# Designing a minibinder for ribosomal protein bL17

The target was the bacterial large ribosomal subunit protein bL17.

Target sequence: MGYRKLGRPHDQRRAMLRNLTTSFLNYGRIQTTEARAKEIKSIAEKMITLAKRGDLHSRRQALAYLTDESVVKKLFDEIAPKYSDKNGGYTRILKLGPRRGDAAPLVIIELV

Starting binder: EKRPIVVPLEGLSKKSDEKIEELVEELKKLLKEGKFTEETIEKILEKYKPYITPESQELILALKDKGIKSIEIHKDGDGNYHLIARE

Backbone model:
Amino acid sequence: MGYRKLGRPHDQRRAMLRNLTTSFLNYGRIQTTEARAKEIKSIAEKMITLAKRGDLHSRRQALAYLTDESVVKKLFDEIAPKYSDKNGGYTRILKLGPRRGDAAPLVIIELV
Amino acid sequence: EKRPIVVPLEGLSKKSDEKIEELVEELKKLLKEGKFTEETIEKILEKYKPYITPESQELILALKDKGIKSIEIHKDGDGNYHLIARE
Repeated sequence: MGYRKLGRPHDQRRAMLRNLTTSFLNYGRIQTTEARAKEIKSIAEKMITLAKRGDLHSRRQALAYLTDESVVKKLFDEIAPKYSDKNGGYTRILKLGPRRGDAAPLVIIELV
Repeated sequence: EKRPIVVPLEGLSKKSDEKIEELVEELKKLLKEGKFTEETIEKILEKYKPYITPESQELILALKDKGIKSIEIHKDGDGNYHLIARE
């Protein structure tokens, strides 16, 4: 919500990034601004790396960050196994063509 | 089947939840009628301008060129809305 009771802008931004990363891992493909996509790209790839380890400590770290436990389960059981033979490069950013000269650059970020 | 394009939507006020849901219903009508164009989307966005961020408006408008066949709305456990667009 735009009127959430989070106390500081930093807390609101961190909550937004956690939610956006969770959604990205759940759906695999989101449209957002380039700035947000670059931030969640780093986080999402770190989450995939954690899930590739597969131990209980890694799962606890993912549960502490991601806002949806079913997405954590999907990350460990479905997403990470697809990248068992890859080291990094789990996401890509596709720039959308120019729409307006004054608008924030828009992109699609997706799992590879 | 392609994965959906998911668009996070950000509200501006307490009334945004209801207005976001209304906005998505109007967009669904445009799709059903074959009228999902820049002009018609902008007309709808003017109605909802006070309730959603300019960034969200731009993200919705960008869907006009994506061959979208259907959309739906998803509200997560934290109350954040995502528009789910399927090609």

All structures and binding effects described here came from computational prediction, not from measurement.

## The binder's N-terminal loops

The first candidate put isoleucine in place of Lys14, and predicted binding was unchanged. The lysine had only grazed target Tyr3, whereas isoleucine rested against it, but binder Glu58 lost contact with target Ala103. The starting design remained the current lead.

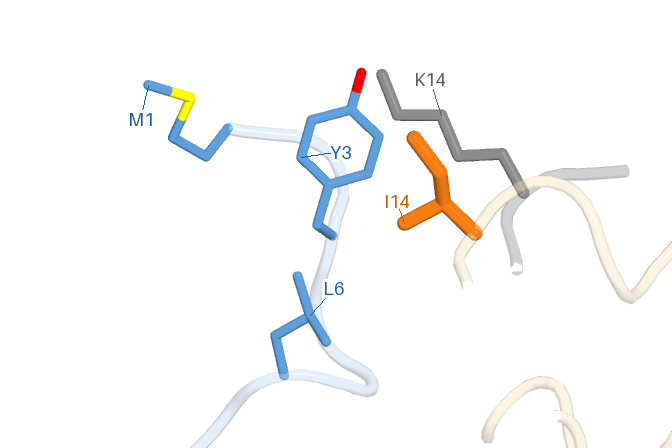
Binder Lys14 (gray) and its isoleucine replacement (orange), with target Met1, Tyr3 and Leu6 (blue). Throughout, dashed lines are the polar contacts of just the one model drawn; the text follows the consensus of the predictions, so the two can differ.

With prolines in place of Arg3 and Leu12, the binder was predicted to bind more weakly, and neither was kept. Arg3 had hydrogen-bonded to the backbone of target Gly28 and Leu111, while proline retained only the contacts with target Arg29. Binder position 12 had no lasting contact in either form.

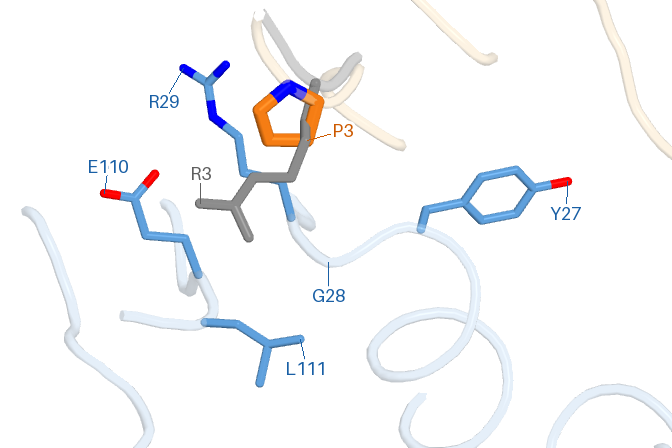
Proline in place of Arg3, with target Gly28, Arg29 and Leu111.

Proline in place of Arg3 alone also reduced predicted binding and was discarded. This substitution was therefore enough to do harm, probably because proline has neither the reach nor the hydrogen-bond donors of the arginine side chain.

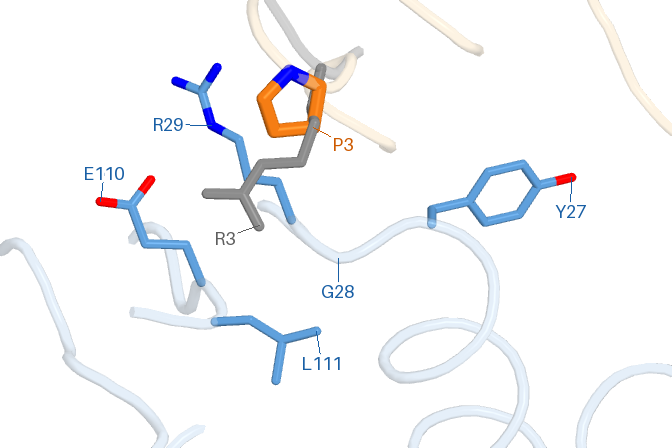
Proline in place of Arg3, beside target Tyr27, Gly28, Arg29 and Leu111.

## The hairpin facing target Asn19

Threonine in place of Asp78, together with phenylalanine in place of Asn80, improved the modelled interface and became the current lead. In the loop joining the binder's second and third strands, position 78 traded a backbone hydrogen bond with target Arg4 for a hydrogen bond to target Asn19. On the third strand, Phe80 lay against target Met16, a natural hydrophobic partner, where asparagine had hardly reached the target. Neither substitution could be credited alone.

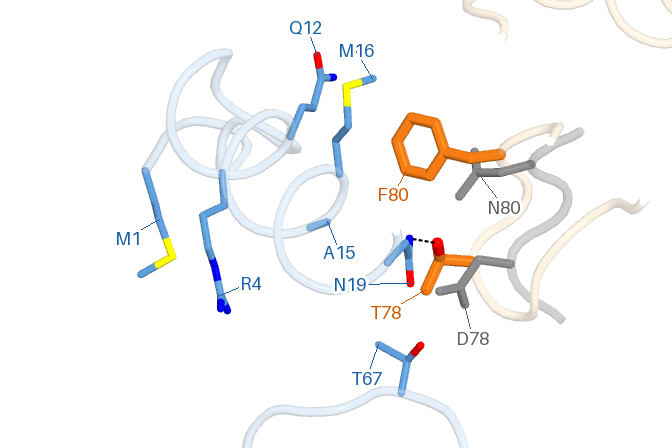
Threonine in place of Asp78 and phenylalanine in place of Asn80, with target Arg4, Met16 and Asn19.

Phenylalanine in place of Thr78 was predicted to be neutral and was not adopted. The ring leaned on target Asn19 and Thr67 but gave up threonine's hydrogen bond, apparently an even exchange.

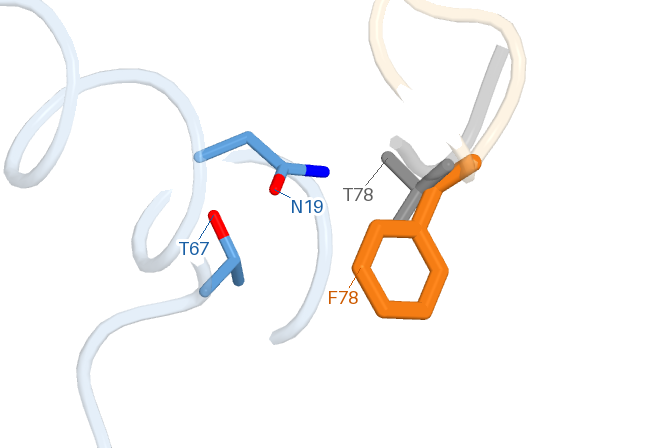
Phenylalanine in place of Thr78, with target Asn19 and Thr67.

Pairing asparagine in place of Asp76 with phenylalanine in place of Thr78 changed neither predicted binding nor the current lead. On the binder's second strand, Asn76 preserved the hydrogen bond to target Asn19, suggesting that it needed no charge. The ring now met target Arg18, Asn19 and Thr22.

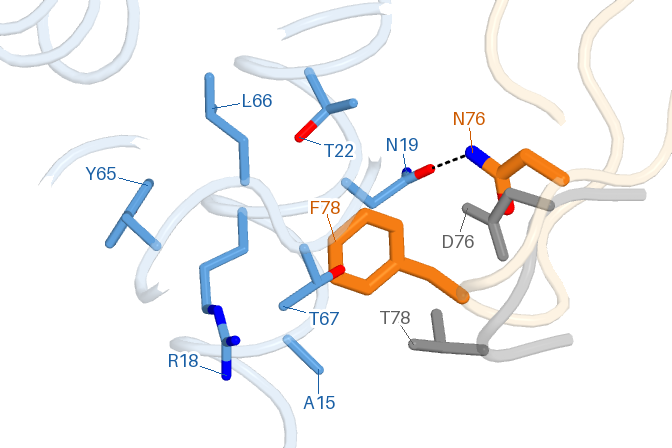
Asparagine in place of Asp76 and phenylalanine in place of Thr78, with target Arg18, Asn19 and Thr22.

The next candidate carried asparagine in place of Asp76 and phenylalanines in place of Thr78 and His82. It was predicted to bind more tightly and became the current lead. On the third strand, His82 had touched target Leu20 and hydrogen-bonded to target Ser23. Phenylalanine lost that bond but covered target Asn19, Leu20 and Ser23. Only this substitution distinguished the candidate from the previous one, suggesting that this face of the target helix preferred a nonpolar ring.

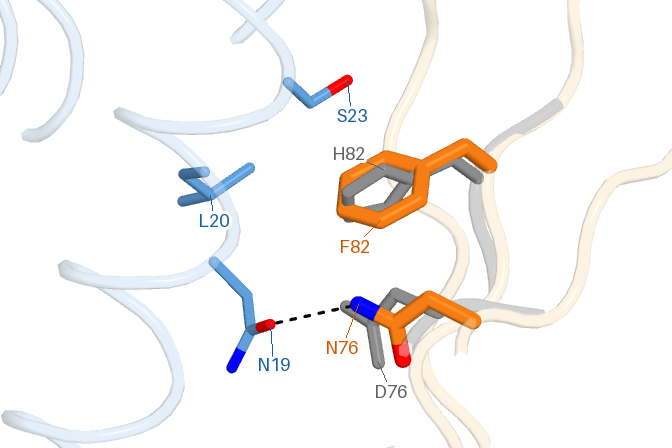
Phenylalanine in place of His82 and asparagine in place of Asn76's predecessor, aspartate, with target Asn19, Leu20 and Ser23.

Threonine in place of Lys2, leucine in place of Asn76 and methionine in place of Phe80 were together predicted to be neutral, and none was kept. Binder position 2 stayed peripheral. Leucine exchanged the hydrogen bond to target Asn19 for simple contact, and methionine still reached target Met16, so an aromatic ring did not seem essential at position 80.

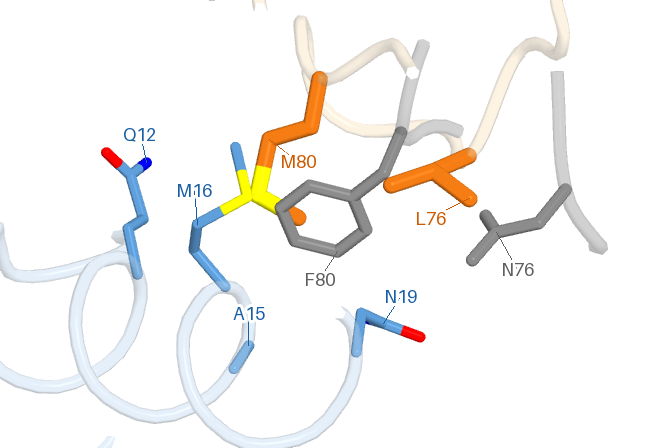
Methionine in place of Phe80 and leucine in place of Asn76, with target Ala15, Met16 and Asn19.

## Around the target strand bearing Gln31

Lysine in place of Leu59 was predicted to be strongly deleterious and was rejected. From the binder's third helix, leucine had nestled against target Gln31, Thr32 and Leu106. The candidate could not be placed reliably on the target, so its contacts were unknown, but the cost of burying a charge was a plausible cause.

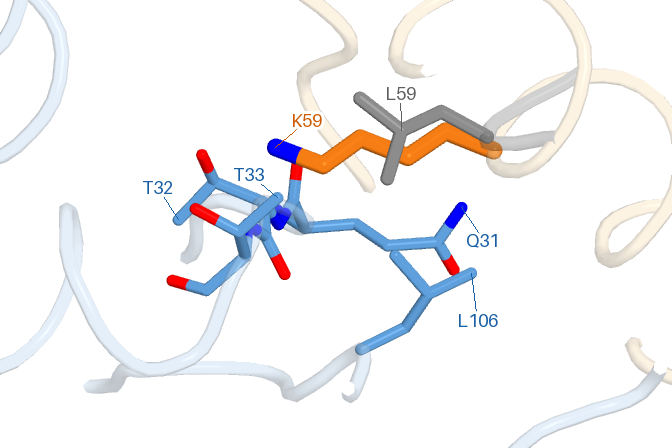
Lysine in place of Leu59, laid onto the earlier design's pose, with target Gln31, Thr32 and Leu106.

Methionine in place of Pro8 was predicted to be beneficial and entered the current lead. On the binder's first strand, proline had contacted only target Leu20, whereas methionine also reached target Met16. Binder Glu10 lost its contact with that residue, and binder Glu42 its salt bridge to target Arg100, but fuller hydrophobic coverage apparently outweighed both losses.

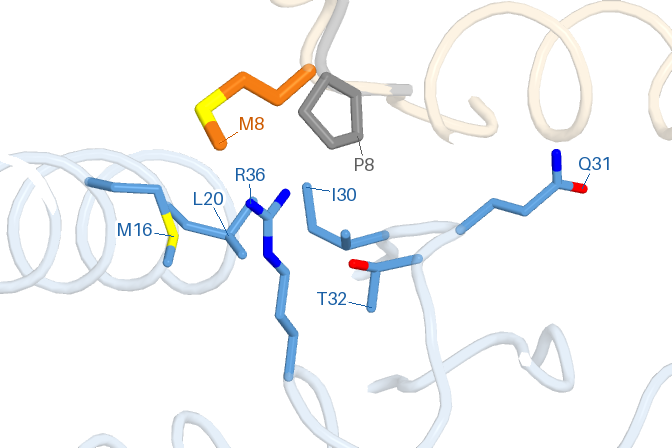
Methionine in place of Pro8, with target Met16, Leu20 and Ile30.

With proline in place of Met8, phenylalanine in place of Lys66 and asparagine in place of Phe78, the modelled interface deteriorated, and the current lead stood. In a binder loop, Phe66 gained contact with target Leu96 and Ile108. However, proline gave up target Met16, and asparagine found no stable partner. Undoing the previous gain probably contributed, although the effects were not separated.

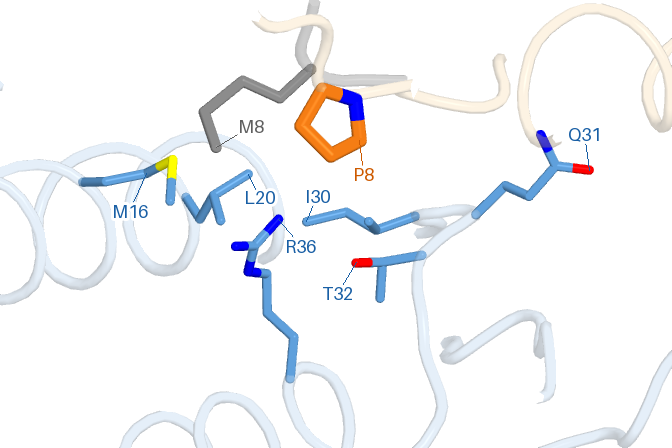
Proline in place of Met8, with target Met16, Leu20 and Ile30.

Glutamine in place of Leu59 left predicted binding unchanged and was not carried forward. It preserved the backbone hydrogen bond to target Gln31 and the contact with target Leu106, and added a hydrogen bond to the backbone of target Thr32. The site thus tolerated polarity, which pointed to charge as lysine's likelier problem.

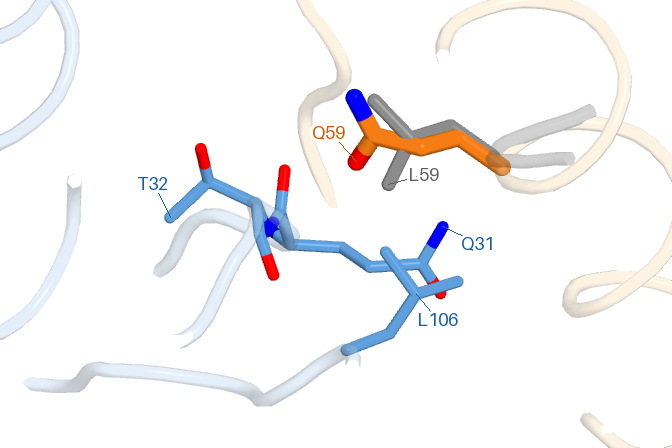
Glutamine in place of Leu59, with target Gln31, Thr32 and Leu106.

## The target helix near Ser23

Methionine in place of Phe78 and glutamine in place of Phe82 greatly reduced predicted binding and were dropped. Methionine contacted target Leu6 instead of target Asn19 and Thr67. Glutamine hydrogen-bonded to target Ser23 but left target Asn19 and Leu20 without the ring's cover. As with histidine, a polar bond seemed a poor substitute, though position 78 may have shared the blame.

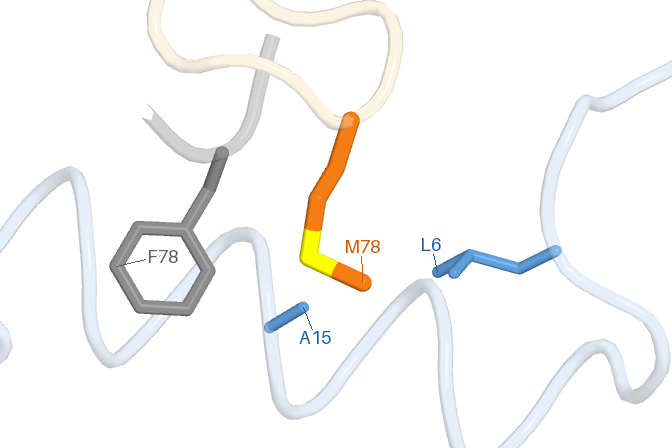
Methionine in place of Phe78, with the old binder laid onto the new pose, beside target Leu6 and Ala15.

A candidate with isoleucine in place of Val6 and methionine in place of Phe82 was predicted to bind far more weakly and was set aside. Isoleucine kept valine's backbone pairing with target Arg29 and Gln31 and its contacts with target Tyr27 and Ile30. Methionine only brushed target Ser23, and the bonds from binder Glu10 to target Arg36 and from binder Asn76 to target Asn19 disappeared. The missing ring was the likelier cause, but it was not isolated.

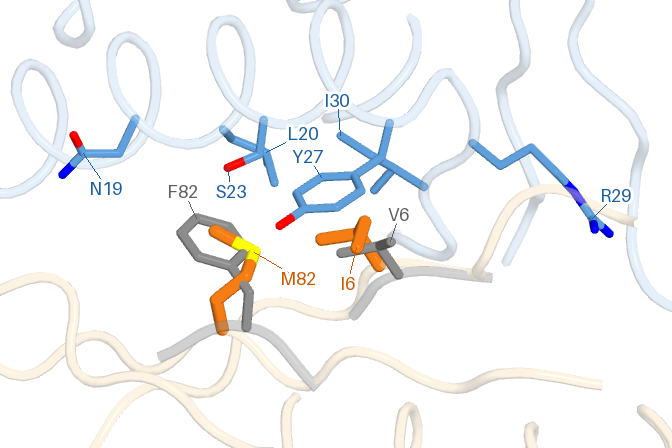
Isoleucine in place of Val6 and methionine in place of Phe82, with target Leu20, Ser23, Tyr27 and Ile30.

## The binder's third helix and adjoining loop

Alanine in place of Lys66 was predicted to be deleterious and was not kept. Lysine had only skimmed target Gln31, Leu96 and Ile108, and alanine made no persistent contact. So small a difference did not readily explain the result.

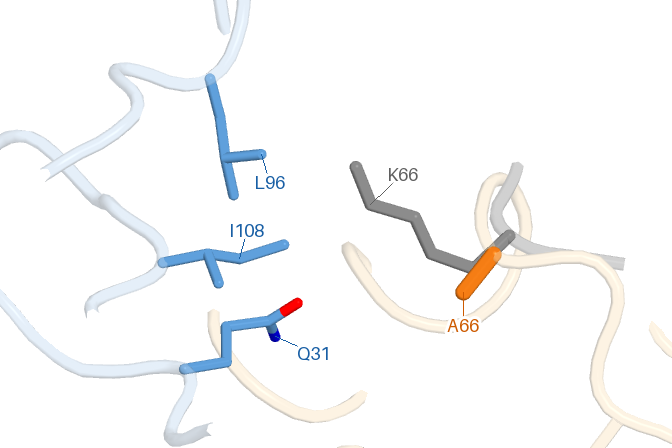
Alanine in place of Lys66, with target Gln31, Leu96 and Ile108.

With glutamine in place of Glu55, glycine in place of Glu58 and leucine in place of Lys75, the modelled interface deteriorated sharply, and the current lead stayed. Binder positions 55 and 58 lost their salt bridges to target Arg36 and Arg99, respectively, while position 75 remained out of contact. Binder Phe78 and Phe80 also lost contact with target Asn19. Both the missing charges and glycine's tendency to loosen helices could have contributed.

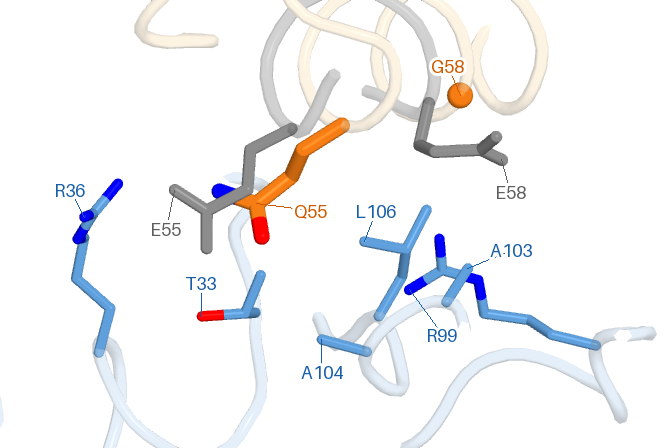
Glutamine in place of Glu55 and glycine in place of Glu58, with target Thr33, Arg36 and Arg99.

Valine in place of Leu12 with lysine in place of Glu58 was predicted to be neutral and was not adopted. Valine came just within reach of target Tyr3. Lysine lost the salt bridge to target Arg99 and most of the contact with target Ala103, so losing that bridge alone probably did not explain the previous result.

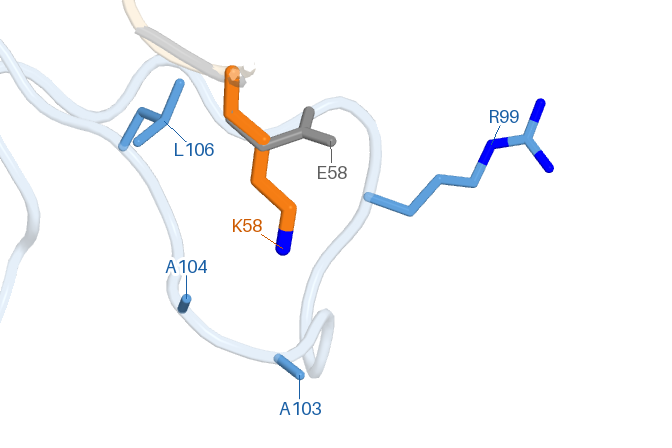
Lysine in place of Glu58, with target Arg99, Ala103 and Leu106.

## The patch around target Met16 and Leu20

Asparagine in place of Phe80 and histidine in place of Phe82 greatly reduced predicted binding and were rejected. The two rings had covered target Ala15, Met16, Asn19, Leu20 and Ser23. Their polar replacements offered only a glancing touch of target Asn19 and a hydrogen bond to target Ser23, consistent with a need for nonpolar coverage.

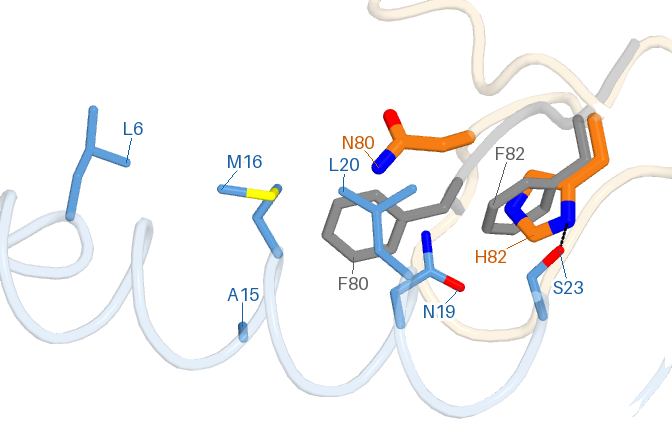
Asparagine in place of Phe80 and histidine in place of Phe82, with target Met16, Asn19, Leu20 and Ser23.

Isoleucine in place of Met8, phenylalanine in place of Lys66 and histidine in place of Phe82 gave a candidate predicted to bind more weakly, which was not kept. Isoleucine retained target Met16 and Leu20 and added target Asn19, and phenylalanine again met target Leu96 and Ile108. Histidine made only faint contacts, making it the main suspect, though no substitution was tested alone.

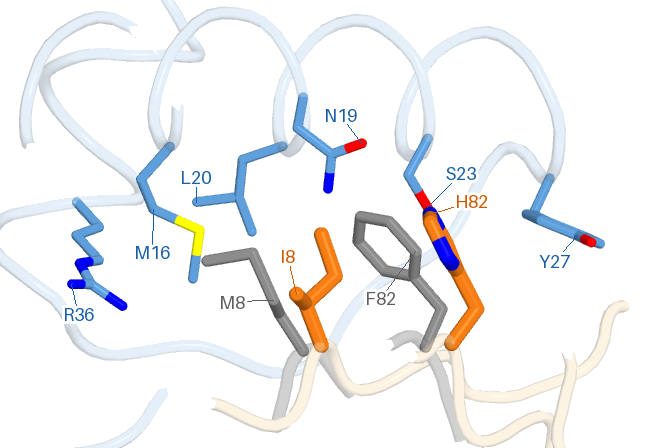
Isoleucine in place of Met8 and histidine in place of Phe82, with target Met16, Asn19, Leu20 and Ser23.

## The whole interface

The best design was the candidate that introduced Met8, and it also carried Asn76, Phe78, Phe80 and Phe82. It was predicted to bind far more tightly than the starting design, with a confidently modelled interface.

Final binder: EKRPIVVMLEGLSKKSDEKIEELVEELKKLLKEGKFTEETIEKILEKYKPYITPESQELILALKDKGIKSIEIHKNGFGFYFLIARE

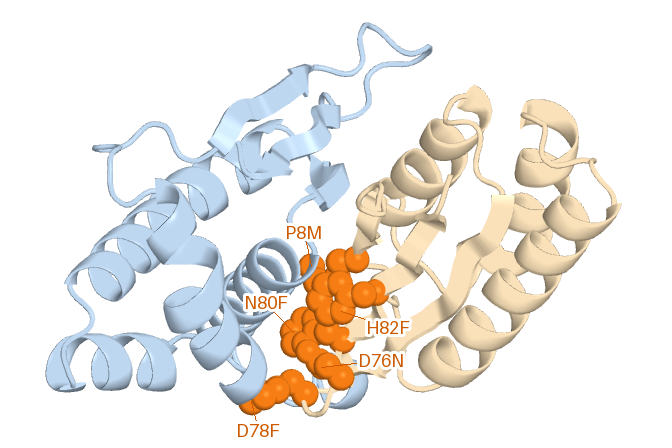
The final complex, with the target pale blue, the binder pale orange and side chains that differ from the start as orange spheres.

The predictions favored hydrophobic coverage of the target helix from Ala15 to Ser23. On the binder, that meant phenylalanine at 82, methionine at 8 and a large nonpolar residue at 80. Every candidate that replaced Phe82 with histidine, glutamine or methionine lost predicted binding, although each carried other substitutions. Binder positions 76 and 78 accepted either hydrogen-bonding or nonpolar side chains.

The favored designs also retained the backbone pairing of binder Val6 with the target strand, the backbone-reaching side chain of binder Arg3, and acidic binder Glu10 and Glu55 beside target Arg36, though neither acid was tested alone. Binder position 59 suited uncharged leucine or glutamine, while the acid at 58 appeared dispensable. In the binder, the predictions argued against proline at 3, lysine at 59, alanine at 66, and the combination that put glutamine at 55 and glycine at 58.